The binder covers a largely helical face of a carrier domain-containing protein from Bacillota, where exposed hydrophobic side chains lie among serines and charged residues.

The target sequence is: MKRQEQVTMIVAGLTRIPAAELSPGTDIFESRLLTSLGLLELVSRLETEFNIIILPEELIHENFASIETIIGFVDGKLAEAS

The starting binder, an 88-residue minibinder, is: KKKKKKKKKKSKEEIRKRILKFPPDNLEDLEEEIEELKAKIKELKEKIEELEEEDEENEEELEHYKRLYEKAEALVDFKEDILEEAKQ

Backbone model:
């Protein structure tokens, strides 16, 4: 199972946009698809889905701007856990 | 002489600048987000209290919500600072 599919499904559930209609490069927060409350829900889901810990200081645009950047962030967290 | 390595300096201001931002030109939306986060913080406090009353079966779940509570507080602190600066 590819990590991209997992992240896309999480974002689709939070934005209420079907996964097939989400562009992996679309900026989720500048496009206002999610708010700050949505960010907390996204982080909660990523932590439980991938069994990682996301710190408050990591809540920056670079880490969560789009599906593509979220995948890279999660991959980095998982590499650290290994 | 060799270049100095940058010393890692963590300060409240550096963390504030790196916390996820929305465009600041919509202050009414910022106020609404702050109120939504404060309501979420109340929900998280209630959930944490509920879990603390149970036996130790749910320690992982309790830790998860405590970490989420800390993230919500950090976001509120940051956004309240932005709001106060905009009012000056």
């Amino acid at each position: 199972m590819k990590r991209q599919e997992q992240v896309t499904m999480i974002v689709a559930g939070l934005t209420r946009i079907p996964a097939a209609e989400l562009s992996p490069g679309t900026d989720i927060f500048e496009s206002r698809l999610l708010t700050s409350l949505g960010l907390l829900e996204l982080v909660s889901r990523l932590e439980t889905e991938f069994n990682i810990i996301i710190l408050p200081e990591e809540l920056i645009h670079e880490n969560f701007a789009s599906i593509e950047t979220i995948i890279g962030f999660v991959d980095g967290k998982l590499a650290e856990a290994s | 002489k060799k270049k100095k390595k940058k010393k890692k300096k963590k300060s409240k201001e550096e963390i504030r600048k790196r916390i996820l931002k929305f465009p600041p030109d919509n202050l009414e939306d910022l106020e609404e987000e702050i109120e939504e986060l404060k309501a979420k913080i109340k929900e998280l406090k209630e959930k944490i209290e509920e879990l603390e009353e149970e036996d130790e079966e749910n320690e992982e779940e309790l830790e998860h919500y405590k970490r989420l509570y800390e993230k919500a507080e950090a976001l509120v602190d940051f956004k309240e600072d932005i709001l106060e600066e905009a009012k000056q």

Both the complexes and the binding outcomes described here come from computation, not measurement. Every replacement is in the binder, and each mutant is built from and compared with the reference, the best design up to that point.

What happens with N26->H, at a loop position without steady target contact, and A72->L, where the helix 4 alanine rests against target L40? Predicted affinity is far lower, and the mutant has no reliable modeled placement. Leucine may be too bulky for the space beside target L40, though the histidine could also contribute.

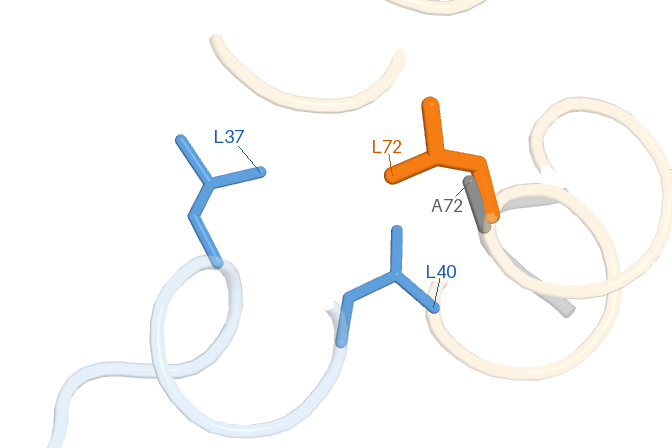
A72->L near target L37 and L40, with the old side chain gray, the new one orange and target residues blue. Dashes in these pictures mark polar contacts in a single prediction; only those that persist from model to model count as bonds in the text.

R18 grazes target I60, H61 and E62, F22 lies against target F29, L34, T35 and S36, and L68 meets target L40 and S44. How does R18->V with F22->L and L68->A fare? The combination is predicted to impair binding, and its placement is uncertain. Shrinking two packing side chains plausibly leaves too little hydrophobic contact.

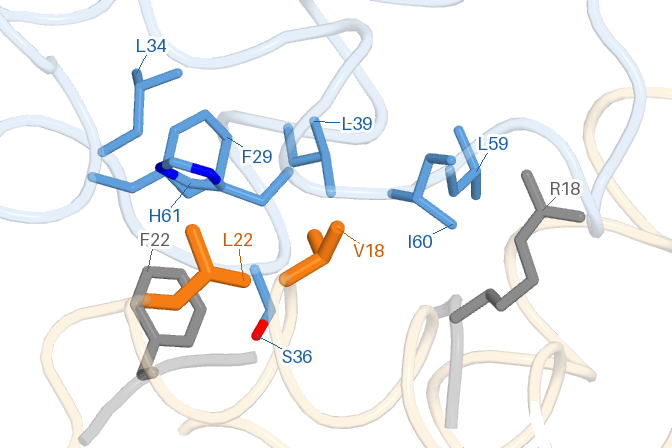
F22->L and R18->V near target F29, S36, I60 and H61.

What about F22->I, at that same helix 2 site, with R67->W, where arginine forms a salt bridge to target E47 and touches target I53? Predicted affinity decreases sharply, with no dependable complex. Tryptophan cannot supply the positive charge, which is one possible cause.

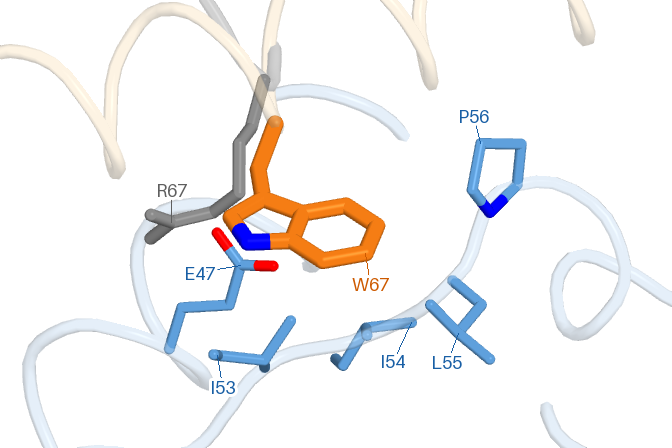
R67->W near target E47, I53 and P56.

I19 brushes target L59 and I60, while E33 hydrogen-bonds to target S36. What follows from I19->P and E33->L? Predicted binding is greatly reduced, and no clear binding arrangement emerges. Proline may disturb helix 2, and leucine has no side-chain group to accept the serine's hydrogen bond.

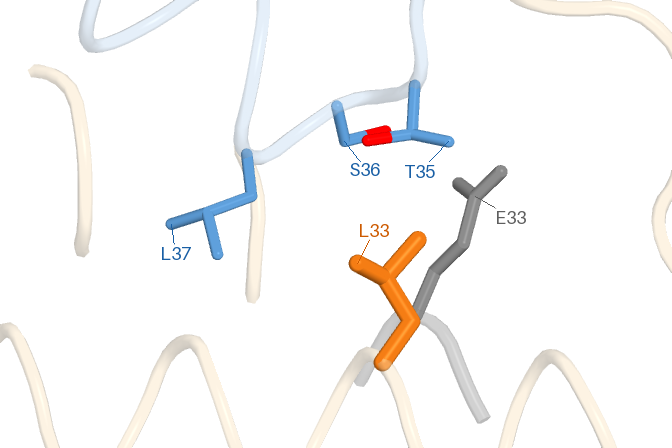
E33->L near target T35, S36 and L37.

How do the same positions respond to I19->K and E33->P? Predicted affinity is again far lower, without a trustworthy placement. Both mutants lose the helix 3 glutamate, suggesting that its bond to target S36 matters, although both also alter binder I19.

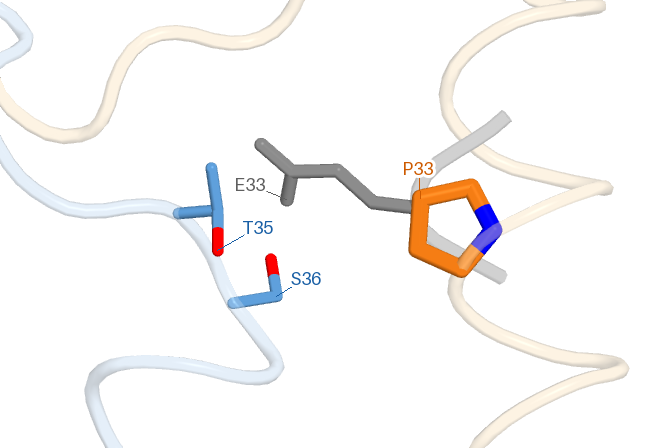
E33->P near target T35 and S36.

What if F22->L, beside target F29 and S36, is paired with E36->A, where the glutamate only skims target L37? Predicted binding is essentially unchanged, so the reference stays. L22 keeps only the contact with target F29, and A36 still skims target L37. Neither original side chain seems essential here.

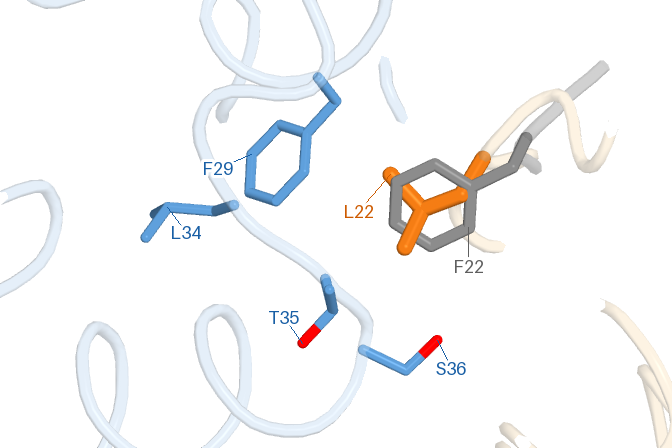
F22->L near target F29, L34, T35 and S36.

A72 sits against target L40, and K79, further along helix 4, hydrogen-bonds to target S36. What do A72->D and K79->H do? They are predicted to impair binding severely, leaving the complex poorly defined. Burying a charge against leucine is probably costly, and both substitutes tried at binder position 72 are larger than alanine.

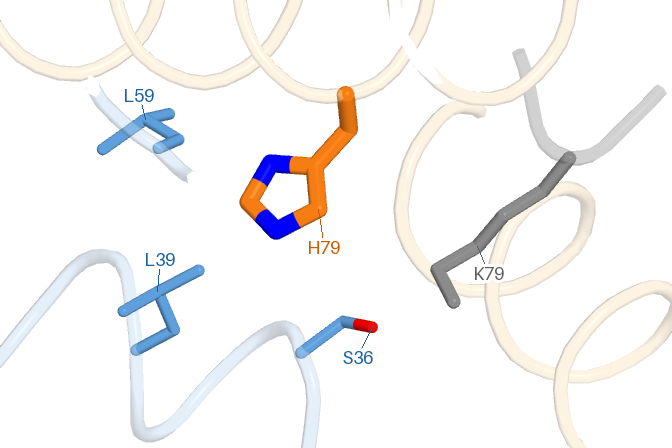
K79->H, overlaid on the reference pose, near target S36, L39 and L59.

R18 makes only glancing contact with target I60 to E62, as A74 does with target P56. What comes of R18->G with A74->M? Predicted affinity increases, and this mutant becomes the reference. G18 forms a backbone-to-backbone hydrogen bond with target H61, and M74 packs against target P56 and L59. Nearby, binder F22 shifts from target T35 and S36 toward target L39, and binder K10 reaches target I60. Glycine may permit a closer backbone approach while methionine fills a hydrophobic gap.

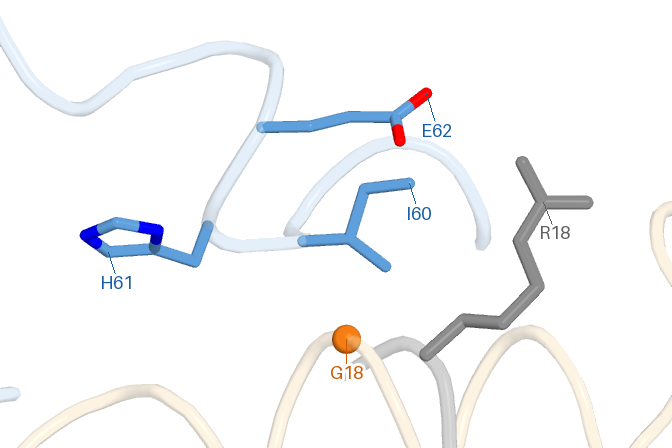
R18->G near target I60, H61 and E62.

Now L20 has no steady contact, F22 meets target F29, L39, I60 and H61, and M74 covers target P56 and L59. How do L20->V, F22->L and M74->L compare? Predicted affinity is lower. V20 takes up target F29, L39 and I60 and bonds to the backbone of target L59, L22 moves toward target T35 and S36, and L74 keeps only target P56. Binder K10, K21 and P23 lose contacts, so the rearrangement apparently costs more than it gains.

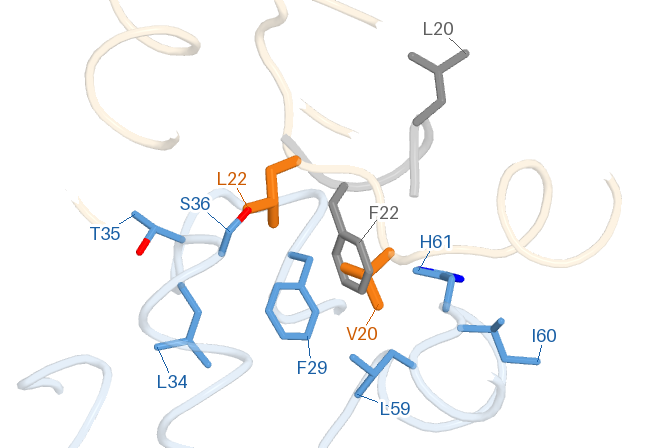
F22->L and L20->V near target F29, S36, L59 and I60, with the old binder overlaid on the new pose.

K10 leans on target I60 from a loop, and binder L37 touches target S36 and L40 from helix 3. What is the effect of K10->M and L37->R? Predicted binding is much reduced, with no reliable placement. Arginine puts a charge into a largely nonpolar contact, a likely but unisolated cause.

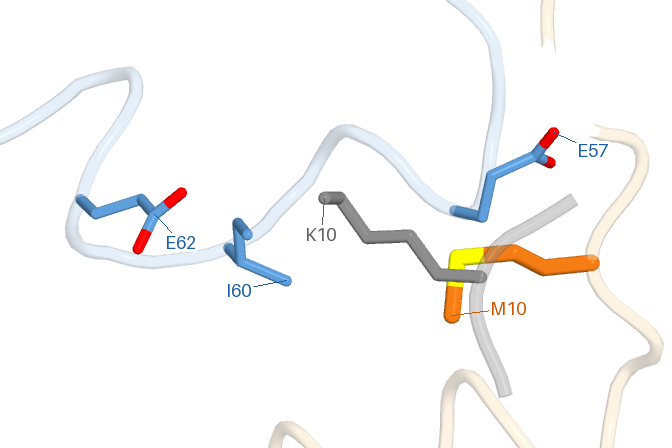
K10->M, overlaid on the reference pose, near target E57, I60 and E62.

What results from F22->G and E33->R, where phenylalanine packs around target F29 and glutamate bonds to target S36? Predicted affinity decreases steeply, and the binder's position is unresolved. Removing a large hydrophobic side chain and reversing a charge could each undo an anchor.

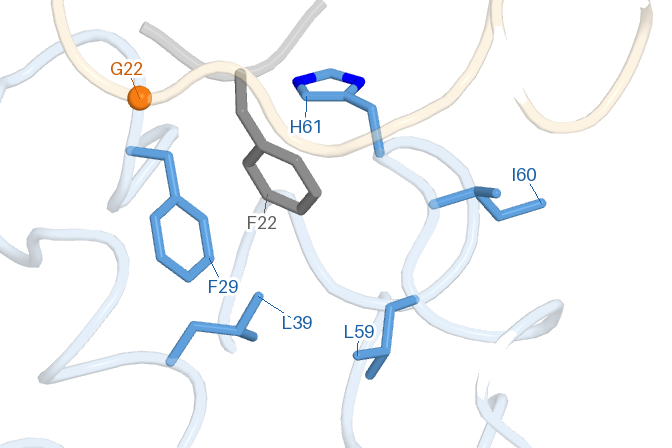
F22->G near target F29, L39, I60 and H61.

K9 touches target E57, and L75 lies against target L40 and L59. Where do K9->Y and L75->S lead? Predicted affinity is far lower, and no convincing complex forms. A small polar serine is probably a poor partner for two leucines.

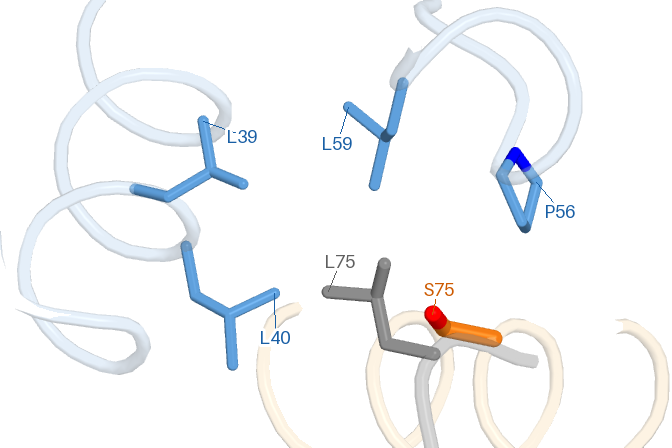
L75->S near target L39, L40, P56 and L59.

F22 packs around target F29 and H61, and P23 touches target F29 and E30. K71 meets target V43, I54, P56 and L59, with a salt bridge to target E47 and a hydrogen bond to the target I54 backbone. What do F22->L, P23->F and K71->S give? Predicted binding is improved, and all three are carried forward. L22 contacts target F29, L39, H61 and F64, F23 covers target F29, S36 and L39, and S71 retains only target P56. The added hydrophobic coverage may outweigh the lost lysine contacts, though no replacement can be credited alone.

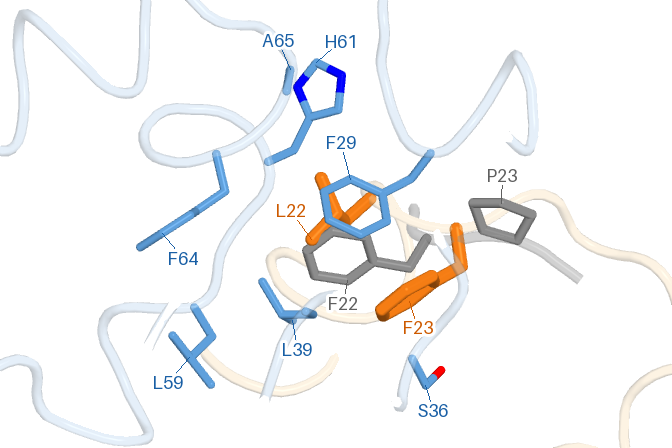
F22->L and P23->F near target F29, L39, H61 and F64.

What about K1->S, at a terminus with no steady contact, and I19->M, where isoleucine now packs against target I60? Predicted affinity is higher, making this the reference. S1 remains free and M19 only brushes target L59 and I60. Binder L22 trades target L39 for I60, binder M74 gains target E57, and binder K79 loses its bond to target S36. These contacts do not clearly explain the gain.

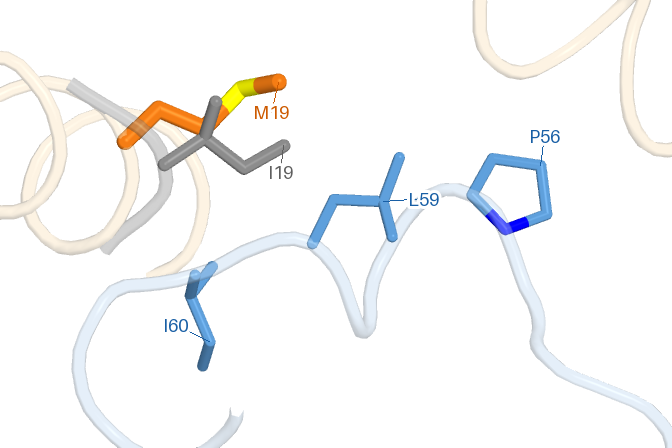
I19->M near target P56, L59 and I60.

R67 pairs with target E47 and touches target I53, while E70 grazes target P56. How does the binder take R67->Q and E70->Q? Predicted affinity decreases. Q70 still grazes the proline and Q67 keeps target I53, but the salt bridge is gone. That loss is the likeliest reason, consistent with the earlier tryptophan mutant.

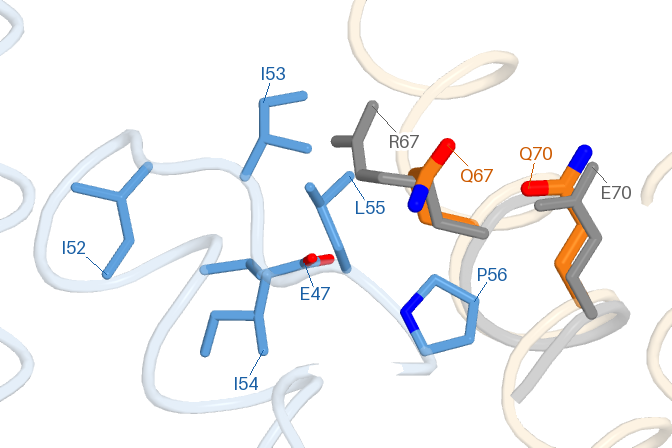
R67->Q and E70->Q near target E47, I53 and P56.

K40 touches target L37 and forms a salt bridge with target E41, while K79 now scarcely reaches target S36. What follows from K40->Y and K79->M? The pair is predicted to improve binding and joins the reference. Y40 lies across target L37 and L40, M79 packs against target S36, and binder E36 gains a hydrogen bond to target T35. Covering the leucines with a ring may repay the lost salt bridge and a few lost contacts elsewhere, including that of binder F23 with target F29.

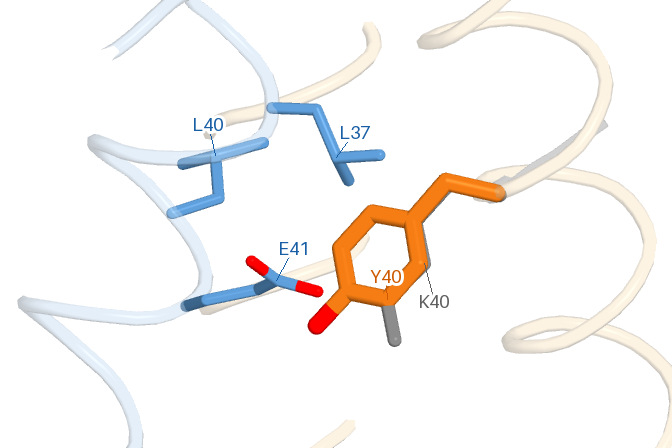
K40->Y near target L37, L40 and E41.

Neither K3 in helix 1 nor E49 in helix 3 steadily contacts the target. What do K3->T and E49->K do? Predicted binding is about the same, and they are not kept. Both new residues also stay off the interface, which probably explains the result.

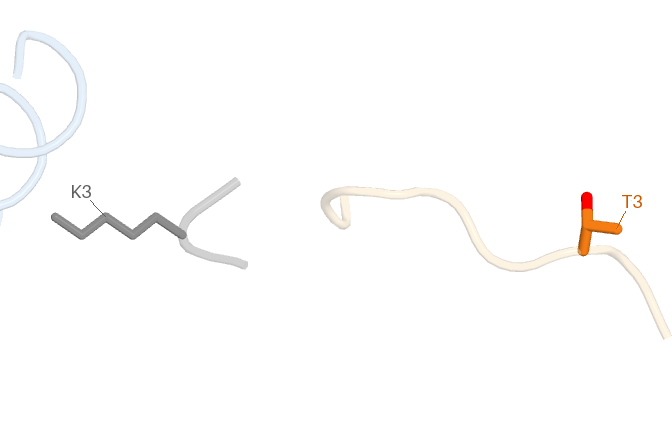
K3->T, with the old binder overlaid on the new pose and no target residue close enough to draw.

E70 skims target P56, and S71 rests against it. What comes of E70->I and S71->A? Predicted binding is effectively unchanged, so the reference stands. Both new side chains pack against the proline, but extra nonpolar contact here seems to add little.

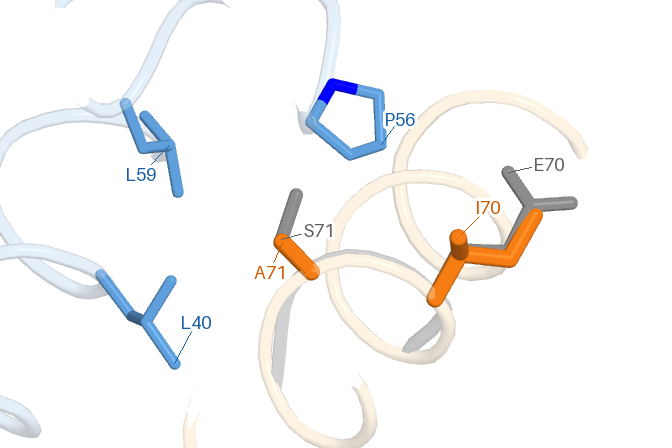
S71->A and E70->I near target L40, P56 and L59.

The best design is therefore the mutant that introduced K40->Y and K79->M. It also carries K1->S, R18->G, I19->M, F22->L, P23->F, K71->S and A74->M. Its modeled interface is confident, and its predicted affinity is far higher than that of the starting binder.

Its sequence is: SKKKKKKKKKSKEEIRKGMLKLFPDNLEDLEEEIEELKAYIKELKEKIEELEEEDEENEEELEHYKRLYESAEMLVDFMEDILEEAKQ

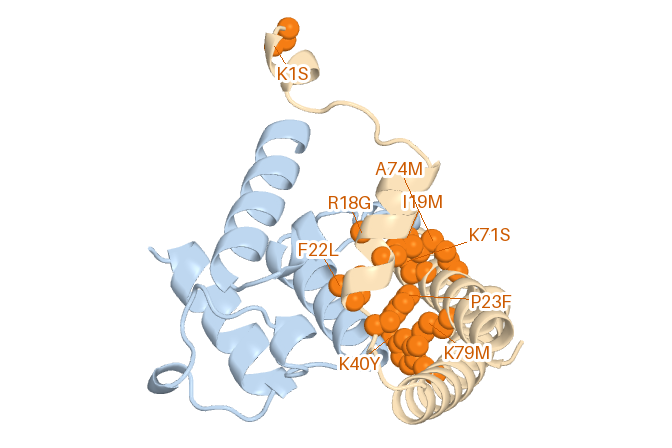
The final complex, with the target pale blue, the binder pale orange and side chains that differ from the start as orange spheres.

The predictions favor hydrophobic coverage of three target patches. Binder L22 meets target F29, I60 and H61, with binder G18 bonding to that histidine's backbone. Binder L37, Y40 and L75 cover target L37 and L40, with binder L68 alongside on target V43 and S44. Binder M74 and a small residue at position 71 meet target P56.

Around these patches, the predictions favor matched polar partners: binder E33 for target S36 and R32, and binder R67 for target E47, with binder H64 bonding to target S44 and E47. Changes to avoid, all judged from combined replacements, are losing E33 or R67, enlarging A72, stripping position 22 to glycine, and putting charged or small polar residues at binder positions 37 and 75.